Q: The target is EspD, an ESX-1 secretion-associated protein from Mycobacteriaceae, and the binder is a 90-residue minibinder.

Target sequence: MQPGHDLPPQHPSVTVSDPARTITATTVNGYTTNIKLTPAALNGTEADLAAKILAVAQFSRDRDRADRADRLVAESVAAGDNEHACRTYLHKEHNLPTHADVDAAYTAHYQQPNP

Starting design: GLNYFEIRKDKNGNPKPVIVLMGEEIENAKLVAMFRLKNAELEYYFDEENEEMYEVMREKGEVGHFKVTFEGISVEEAKERIKKHAEAAR

The predicted pose of the binder on its target:
């Protein structure tokens, strides 16, 4: 019924996978807490596995930061502040990404010409 | 914070890793593999009693740690494959 506003918003979880869903990372309150691996993730080299884990974990943290920005904007708008000004402030002064920023980076990372 | 990694002493004075995830202390996990990368170090710990794996990642002086779960492969097989990767990396 209510989208996430009934709970203290400081601890929602965020889950991100690579496009092939071989690795899934979960981030809670700025910290990656879980990495789920499939057999496909384990078929490459150790360097491949480590690089894939680091990338998915970073995207999960970036998505969490974008969610945090959304929560802070919602609080500010509820207090009477301008939404656009708030988003601009958070982006420039606190380096919080937008979801569009995260989407663009994710697409660029996974749609590059493959080895 | 809510998640951290530290070295404590066991009853015999030996180093004992303790992984804390969201307030839960994991005290019986043992190191089974370590990967060293240019900018990061990954350590895998396995808790034999609970059959759970954890990873401690050190990246640019920051320490992250998380539970590792598996889909489509048993924990025991995954543990052995991860150990083989670490041996091949030496």
């Amino acid at each position: 019924m209510q989208p996430g506003h009934d709970l203290p918003p400081q601890h929602p979880s965020v889950t991100v996978s690579d496009p092939a869903r071989t690795i899934t990372a979960t981030t809670v309150n700025g910290y990656t807490t879980n990495i789920k691996l499939t057999p496909a993730a384990l078929n490459g080299t150790e360097a491949d596995l480590a690089a894939k884990i680091l990338a998915v974990a970073q995207f999960s943290r970036d998505r969490d930061r974008a969610d945090r920005a959304d929560r802070l904007v919602a609080e500010s708008v509820a207090a009477g502040d301008n939404e656009h000004a708030c988003r601009t402030y958070l982006h420039k002064e606190h380096n919080l990404p937008t979801h569009a920023d995260v989407d663009a980076a994710y697409t660029a990372h996974y749609q590059q010409p493959n080895p | 914070g809510l998640n951290y990694f530290e070295i404590r002493k066991d009853k015999n004075g030996n180093p004992k890793p303790v992984i804390v995830l969201m307030g839960e202390e994991i005290e019986n996990a043992k190191l089974v593999a370590m990967f060293r990368l240019k900018n990061a170090e990954l350590e895998y710990y396995f808790d034999e009693e609970n059959e759970e794996m954890y990873e401690v990642m050190r990246e640019k002086g920051e320490v992250g740690h998380f539970k590792v779960t598996f889909e489509g492969i048993s924990v025991e097989e995954a543990k052995e494959r991860i150990k083989k990767h670490a041996e091949a990396a030496r």

How does this design sit on the target?

A: All structures and binding outcomes here come from computation, not measurement. A binder strand pairs with a target strand, with backbone hydrogen bonds running from binder Lys67, Thr69 and Glu71 to target Thr33, Ile35 and Leu37. Binder Phe35, Leu37, Ala40, Leu42 and Met57 rest against the target helix that carries Glu46, Ala47, Ala50 and Leu54. From the binder's own helix, Arg81, His85 and Ala89 reach the target between Leu42 and Glu46.

Q: The first step mutates the binder's arginine 81 to isoleucine. What happens?

A: Predicted binding is about the same, so the starting design remains the running best. Arg81 packs against target Leu42 and hydrogen-bonds to its backbone and to target Asn43. Isoleucine keeps only the packing, which suggests that those bonds add little net benefit in this design.

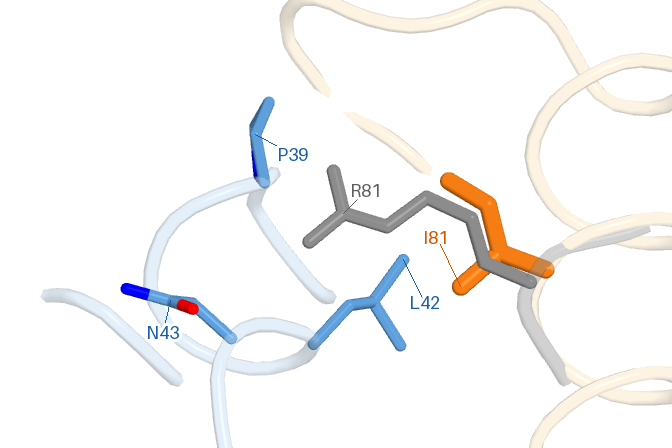
Arginine 81 to isoleucine, with the old side chain in gray, the new one in orange, and target Pro39, Leu42 and Asn43 in blue. Throughout, dashed lines are the polar contacts of just the one model drawn; the discussion ignores those that don't recur across predictions.

Q: What about glutamate 71 to glutamine, on the pairing strand?

A: Predicted affinity falls, and the mutation is dropped. Glu71 lies against target Lys36, forms a salt bridge with it, and shares a backbone hydrogen bond with target Leu37. The glutamine variant cannot be placed reliably on the target. Losing the charge with nothing to compensate may contribute, but there are no trustworthy new contacts to confirm that.

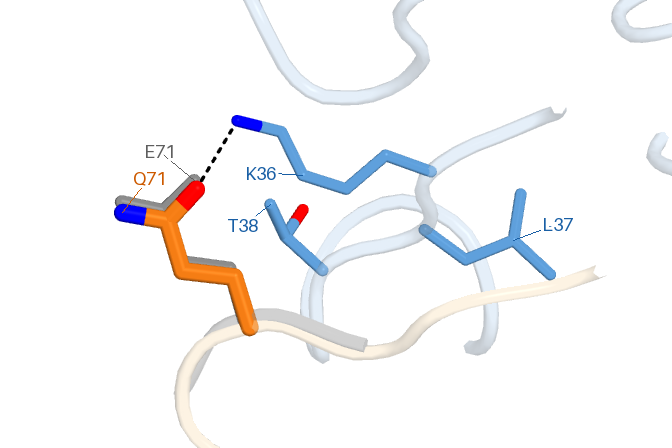
Glutamate 71 to glutamine, beside target Lys36, Leu37 and Thr38.

Q: And histidine 85 to isoleucine, in the binder's helix?

A: This is predicted to stabilize the complex greatly, and it becomes the running best. Histidine hydrogen-bonds to the backbone of target Leu42 and touches target Thr45 and Glu46. Isoleucine packs directly against Leu42 and keeps the Glu46 contact, while binder Arg81 gains a hydrogen bond to the backbone of target Pro39. A nonpolar side chain probably suits the target's leucine better than a polar ring does.

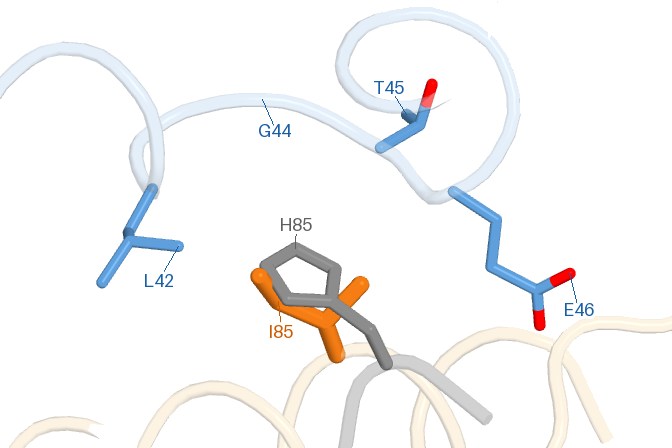
Histidine 85 to isoleucine, with target Leu42, Gly44, Thr45 and Glu46.

Q: With Ile85 in the binder, how does arginine 81 to tyrosine fare?

A: Predicted binding is weaker, so arginine stays. Tyrosine still meets target Leu42, but gives up the hydrogen bonds to target Asn43 and the backbones of Pro39 and Leu42. Since isoleucine is tolerated in the starting design, the rigid ring may matter as much as the missing bonds.

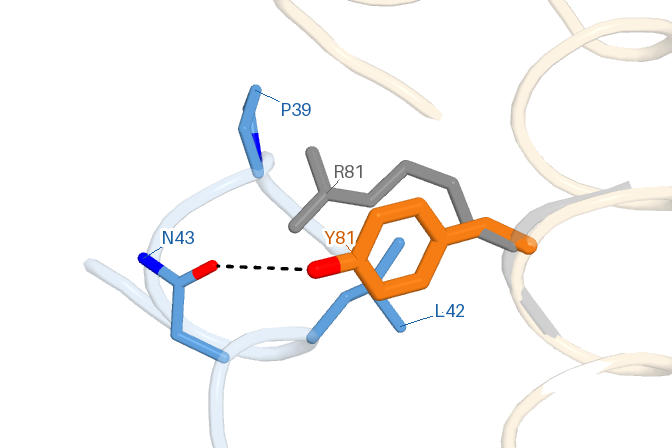
Arginine 81 to tyrosine, near target Pro39, Leu42 and Asn43.

Q: What does alanine 86 to methionine do in the same helix?

A: It is expected to hurt and is not kept. Alanine only grazes target Glu46, and methionine finds no lasting contact with the target. The longer side chain adds nothing to the interface, though the contacts do not explain the loss.

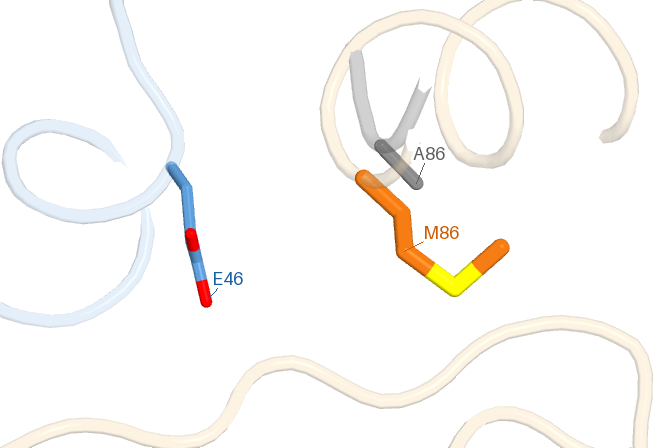
Alanine 86 to methionine, with target Glu46.

Q: What about arginine 81 to tryptophan?

A: Predicted affinity falls sharply, and the running best stands. Where arginine packs and hydrogen-bonds around target Pro39, Leu42 and Asn43, the tryptophan variant has no dependable bound arrangement. Together with the tyrosine result, this suggests that bulky aromatic rings fit poorly here.

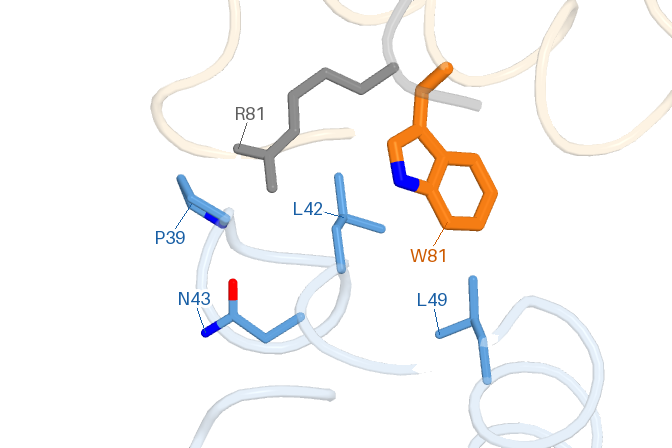
Arginine 81 to tryptophan, with target Pro39, Leu42, Asn43 and Leu49.

Q: Near the binder's amino terminus, what comes of leucine 2 to serine?

A: The two are about level by the score, and leucine is retained. In the running best, this loop residue leans on target Tyr31, whereas serine has no consistent target partner. That hydrophobic contact appears dispensable.

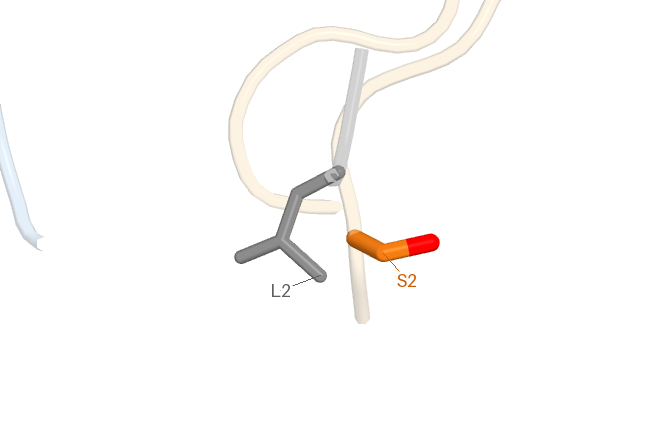
Leucine 2 to serine, with the old binder overlaid on the new pose and no target residue near enough to draw.

Q: Back on the pairing strand, how about phenylalanine 66 to alanine?

A: Predicted binding is stronger, and Ala66 joins Ile85 in the running best. Going into this step, phenylalanine contacts target Thr32 and Ile35, while alanine sits against target Thr33 and Asn34. A small side chain may let the strands settle together more comfortably, even though it offers less hydrophobic surface.

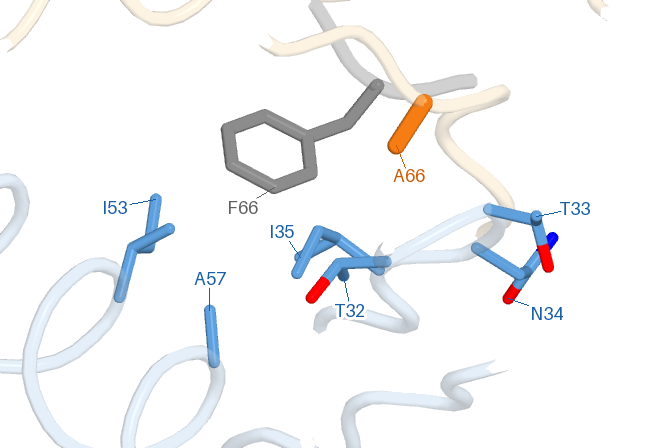
Phenylalanine 66 to alanine, with target Thr32 through Ile35, Ile53 and Ala57.

Q: The next step takes arginine 36 to glutamate. What is the result?

A: It is predicted to destabilize the complex severely and is discarded. This strand arginine brushes target Glu46. With glutamate the binder shifts, and the new side chain lightly touches target Arg61 instead. Binder Phe35 loses target Glu46 and Leu49, and binder Leu37 loses target Ala50, although binder Asn28 picks up Glu46. Repulsion between the two glutamates is a plausible cause.

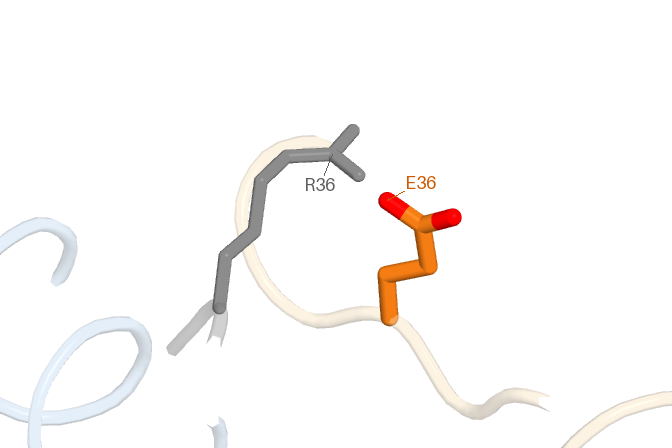
Arginine 36 to glutamate, with the old binder overlaid on the new pose and no target residue within drawing range.

Q: And phenylalanine 70 to methionine?

A: That variant is far inferior by the score, so phenylalanine stays. Phe70 packs against target Leu37 from the pairing strand, and with methionine the binder's placement becomes uncertain. Both are hydrophobic, so the ring's shape and rigidity may be what counts, either at the interface or within the binder's fold.

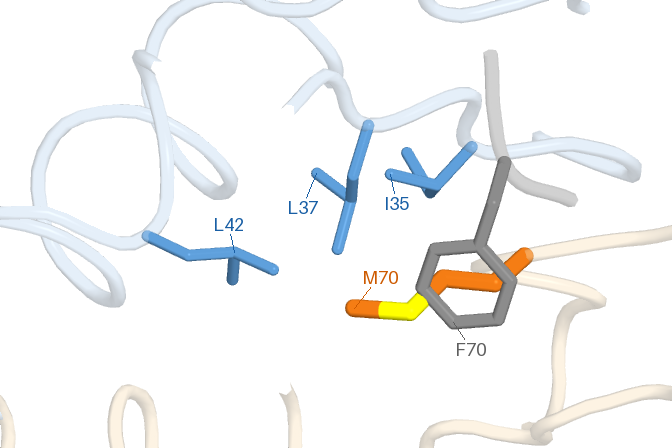
Phenylalanine 70 to methionine, with the variant overlaid on the earlier design's pose beside target Ile35, Leu37 and Leu42.

Q: What about histidine 65 to valine, on the same strand?

A: Predicted affinity rises, and Val65 is carried into the running best. Either side chain only skims target Thr32 and Thr33. Elsewhere, binder Leu21 gains packing against target Thr33, and binder Lys67 loses a hydrogen bond to target Asn34. The direct contacts do not explain the gain, but valine favors strand geometry and may steady this part of the binder.

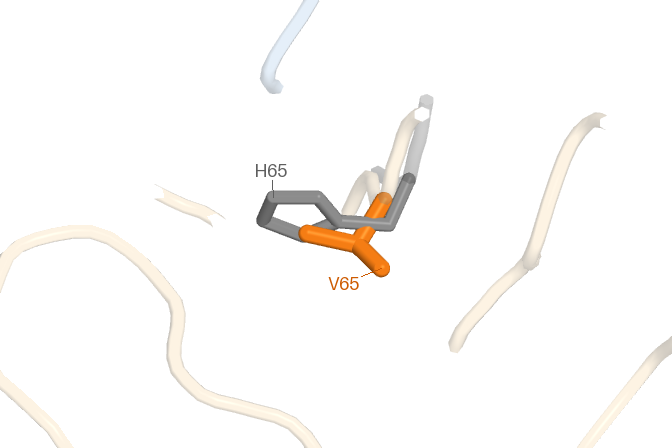
Histidine 65 to valine, with no target residue close enough to appear.

Q: How does arginine 36 to lysine compare?

A: Predicted binding is essentially unchanged, and arginine remains. Lysine replaces a glancing contact with target Glu46 by a hydrogen bond to that residue involving the backbone. Since both positive residues do similarly and glutamate does far worse, charge seems more important here than exact shape.

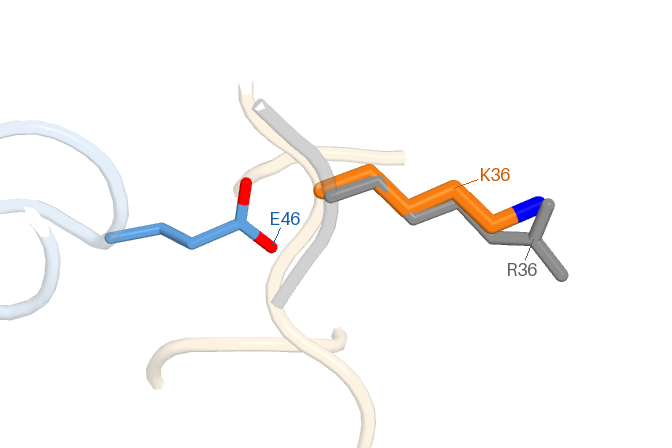
Arginine 36 to lysine, next to target Glu46.

Q: What happens with glutamate 71 to phenylalanine?

A: It is expected neither to help nor to hurt, so glutamate is kept. The salt bridge to target Lys36 disappears, but the ring lies against Lys36 and target Thr38, and the backbone bond to target Leu37 survives. The salt bridge therefore looks replaceable. Extra packing may compensate in a way that glutamine cannot, although the two are tried in different backgrounds.

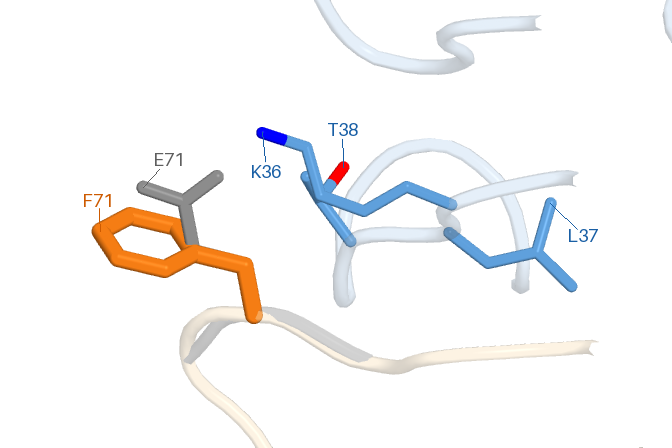
Glutamate 71 to phenylalanine, alongside target Lys36, Leu37 and Thr38.

Q: And methionine 57 to phenylalanine, on another binder strand?

A: Predicted affinity holds about steady, and the running best is unchanged. Methionine rests on Leu54 of the target helix, while phenylalanine makes only faint contact with target Thr32 and Arg61. The Leu54 contact apparently contributes little.

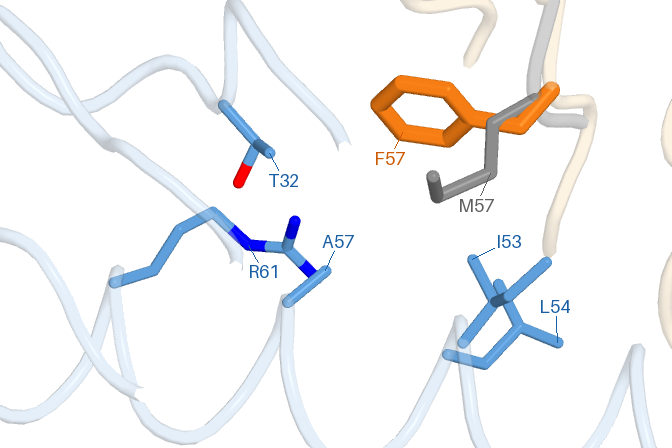
Methionine 57 to phenylalanine, with target Thr32, Ile53, Leu54, Ala57 and Arg61.

Q: What does threonine 69 to serine do?

A: It roughly ties by the score and is not adopted. Serine preserves the hydrogen bond to target Asn34 and the backbone pairing with target Ile35 and Leu37. Both side chains carry a hydroxyl, so threonine's extra methyl group seems unimportant.

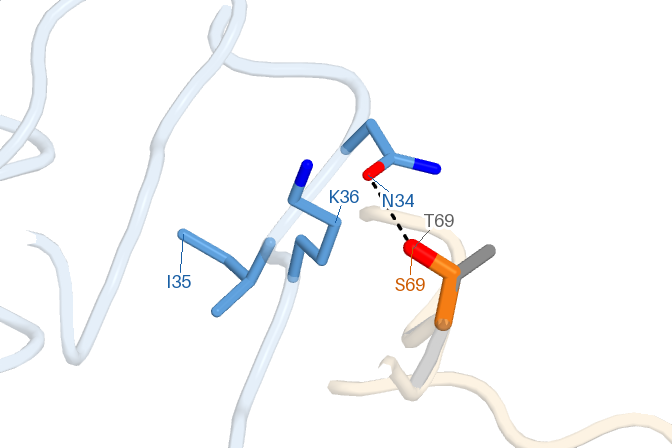
Threonine 69 to serine, with target Asn34, Ile35 and Lys36.

Q: How about isoleucine 85 to leucine?

A: Predicted binding is much the same, and isoleucine stays. Leucine keeps the contact with target Glu46 but touches target Thr45 in place of Leu42, and binder Arg81 loses its bond to the target's Pro39 backbone. This suggests that the advantage over histidine comes from aliphatic character more than from any particular contact.

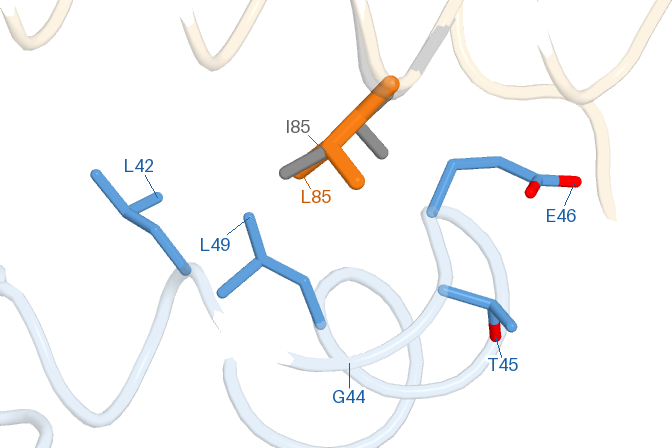
Isoleucine 85 to leucine, among target Leu42, Gly44, Thr45, Glu46 and Leu49.

Q: And phenylalanine 35 to arginine, facing the target helix?

A: It is expected to hurt badly and is rejected. Phenylalanine covers target Glu46, Leu49 and Ala50. Arginine loses Leu49 and forms no salt bridge with Glu46. Binder Met22, Leu37 and Leu42 also lose their respective contacts with target Thr33, Ala47 and Ile53, though binder Lys67 regains its bond to target Asn34. Despite the nearby glutamate, this patch seems to need a hydrophobic partner.

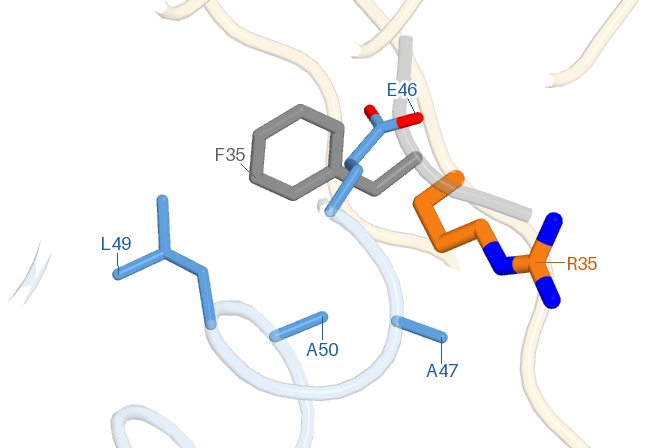
Phenylalanine 35 to arginine, with target Glu46, Ala47, Leu49 and Ala50.

Q: Which design is best overall?

A: It is the one combining histidine 85 to isoleucine, phenylalanine 66 to alanine and histidine 65 to valine. Its predicted binding is far stronger than the starting design's, and its interface is modelled with confidence.

Final design: GLNYFEIRKDKNGNPKPVIVLMGEEIENAKLVAMFRLKNAELEYYFDEENEEMYEVMREKGEVGVAKVTFEGISVEEAKERIKKIAEAAR

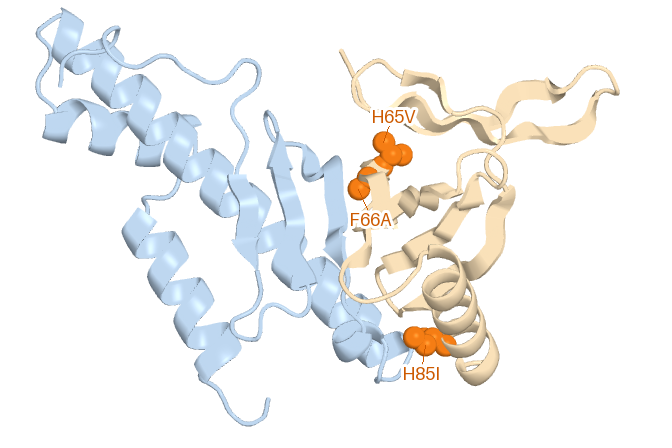
The whole final complex, with the target in pale blue, the binder in pale orange, and side chains that differ from the start as orange spheres.

Q: So what does this target want from a binder?

A: The predictions favor a strand whose backbone, at binder positions 67, 69 and 71, pairs with target Thr33, Ile35 and Leu37. Along that strand they prefer valine at 65, a small alanine at 66, and phenylalanine at 70 against target Leu37. Binder position 69 accepts either threonine or serine, and 71 accepts glutamate or phenylalanine against target Lys36.

Around target Leu42 and the helix beginning at Glu46, they favor hydrophobic packing, with phenylalanine at binder position 35 and isoleucine or leucine at 85, the site of the largest predicted gain. Binder position 36 suits a positive side chain, and arginine at 81 is not bettered by any replacement tried.

In the binder, the predictions argue most strongly against arginine at 35, glutamate at 36, methionine at 70 and tryptophan at 81. They also disfavor tyrosine at 81, glutamine at 71 and methionine at 86.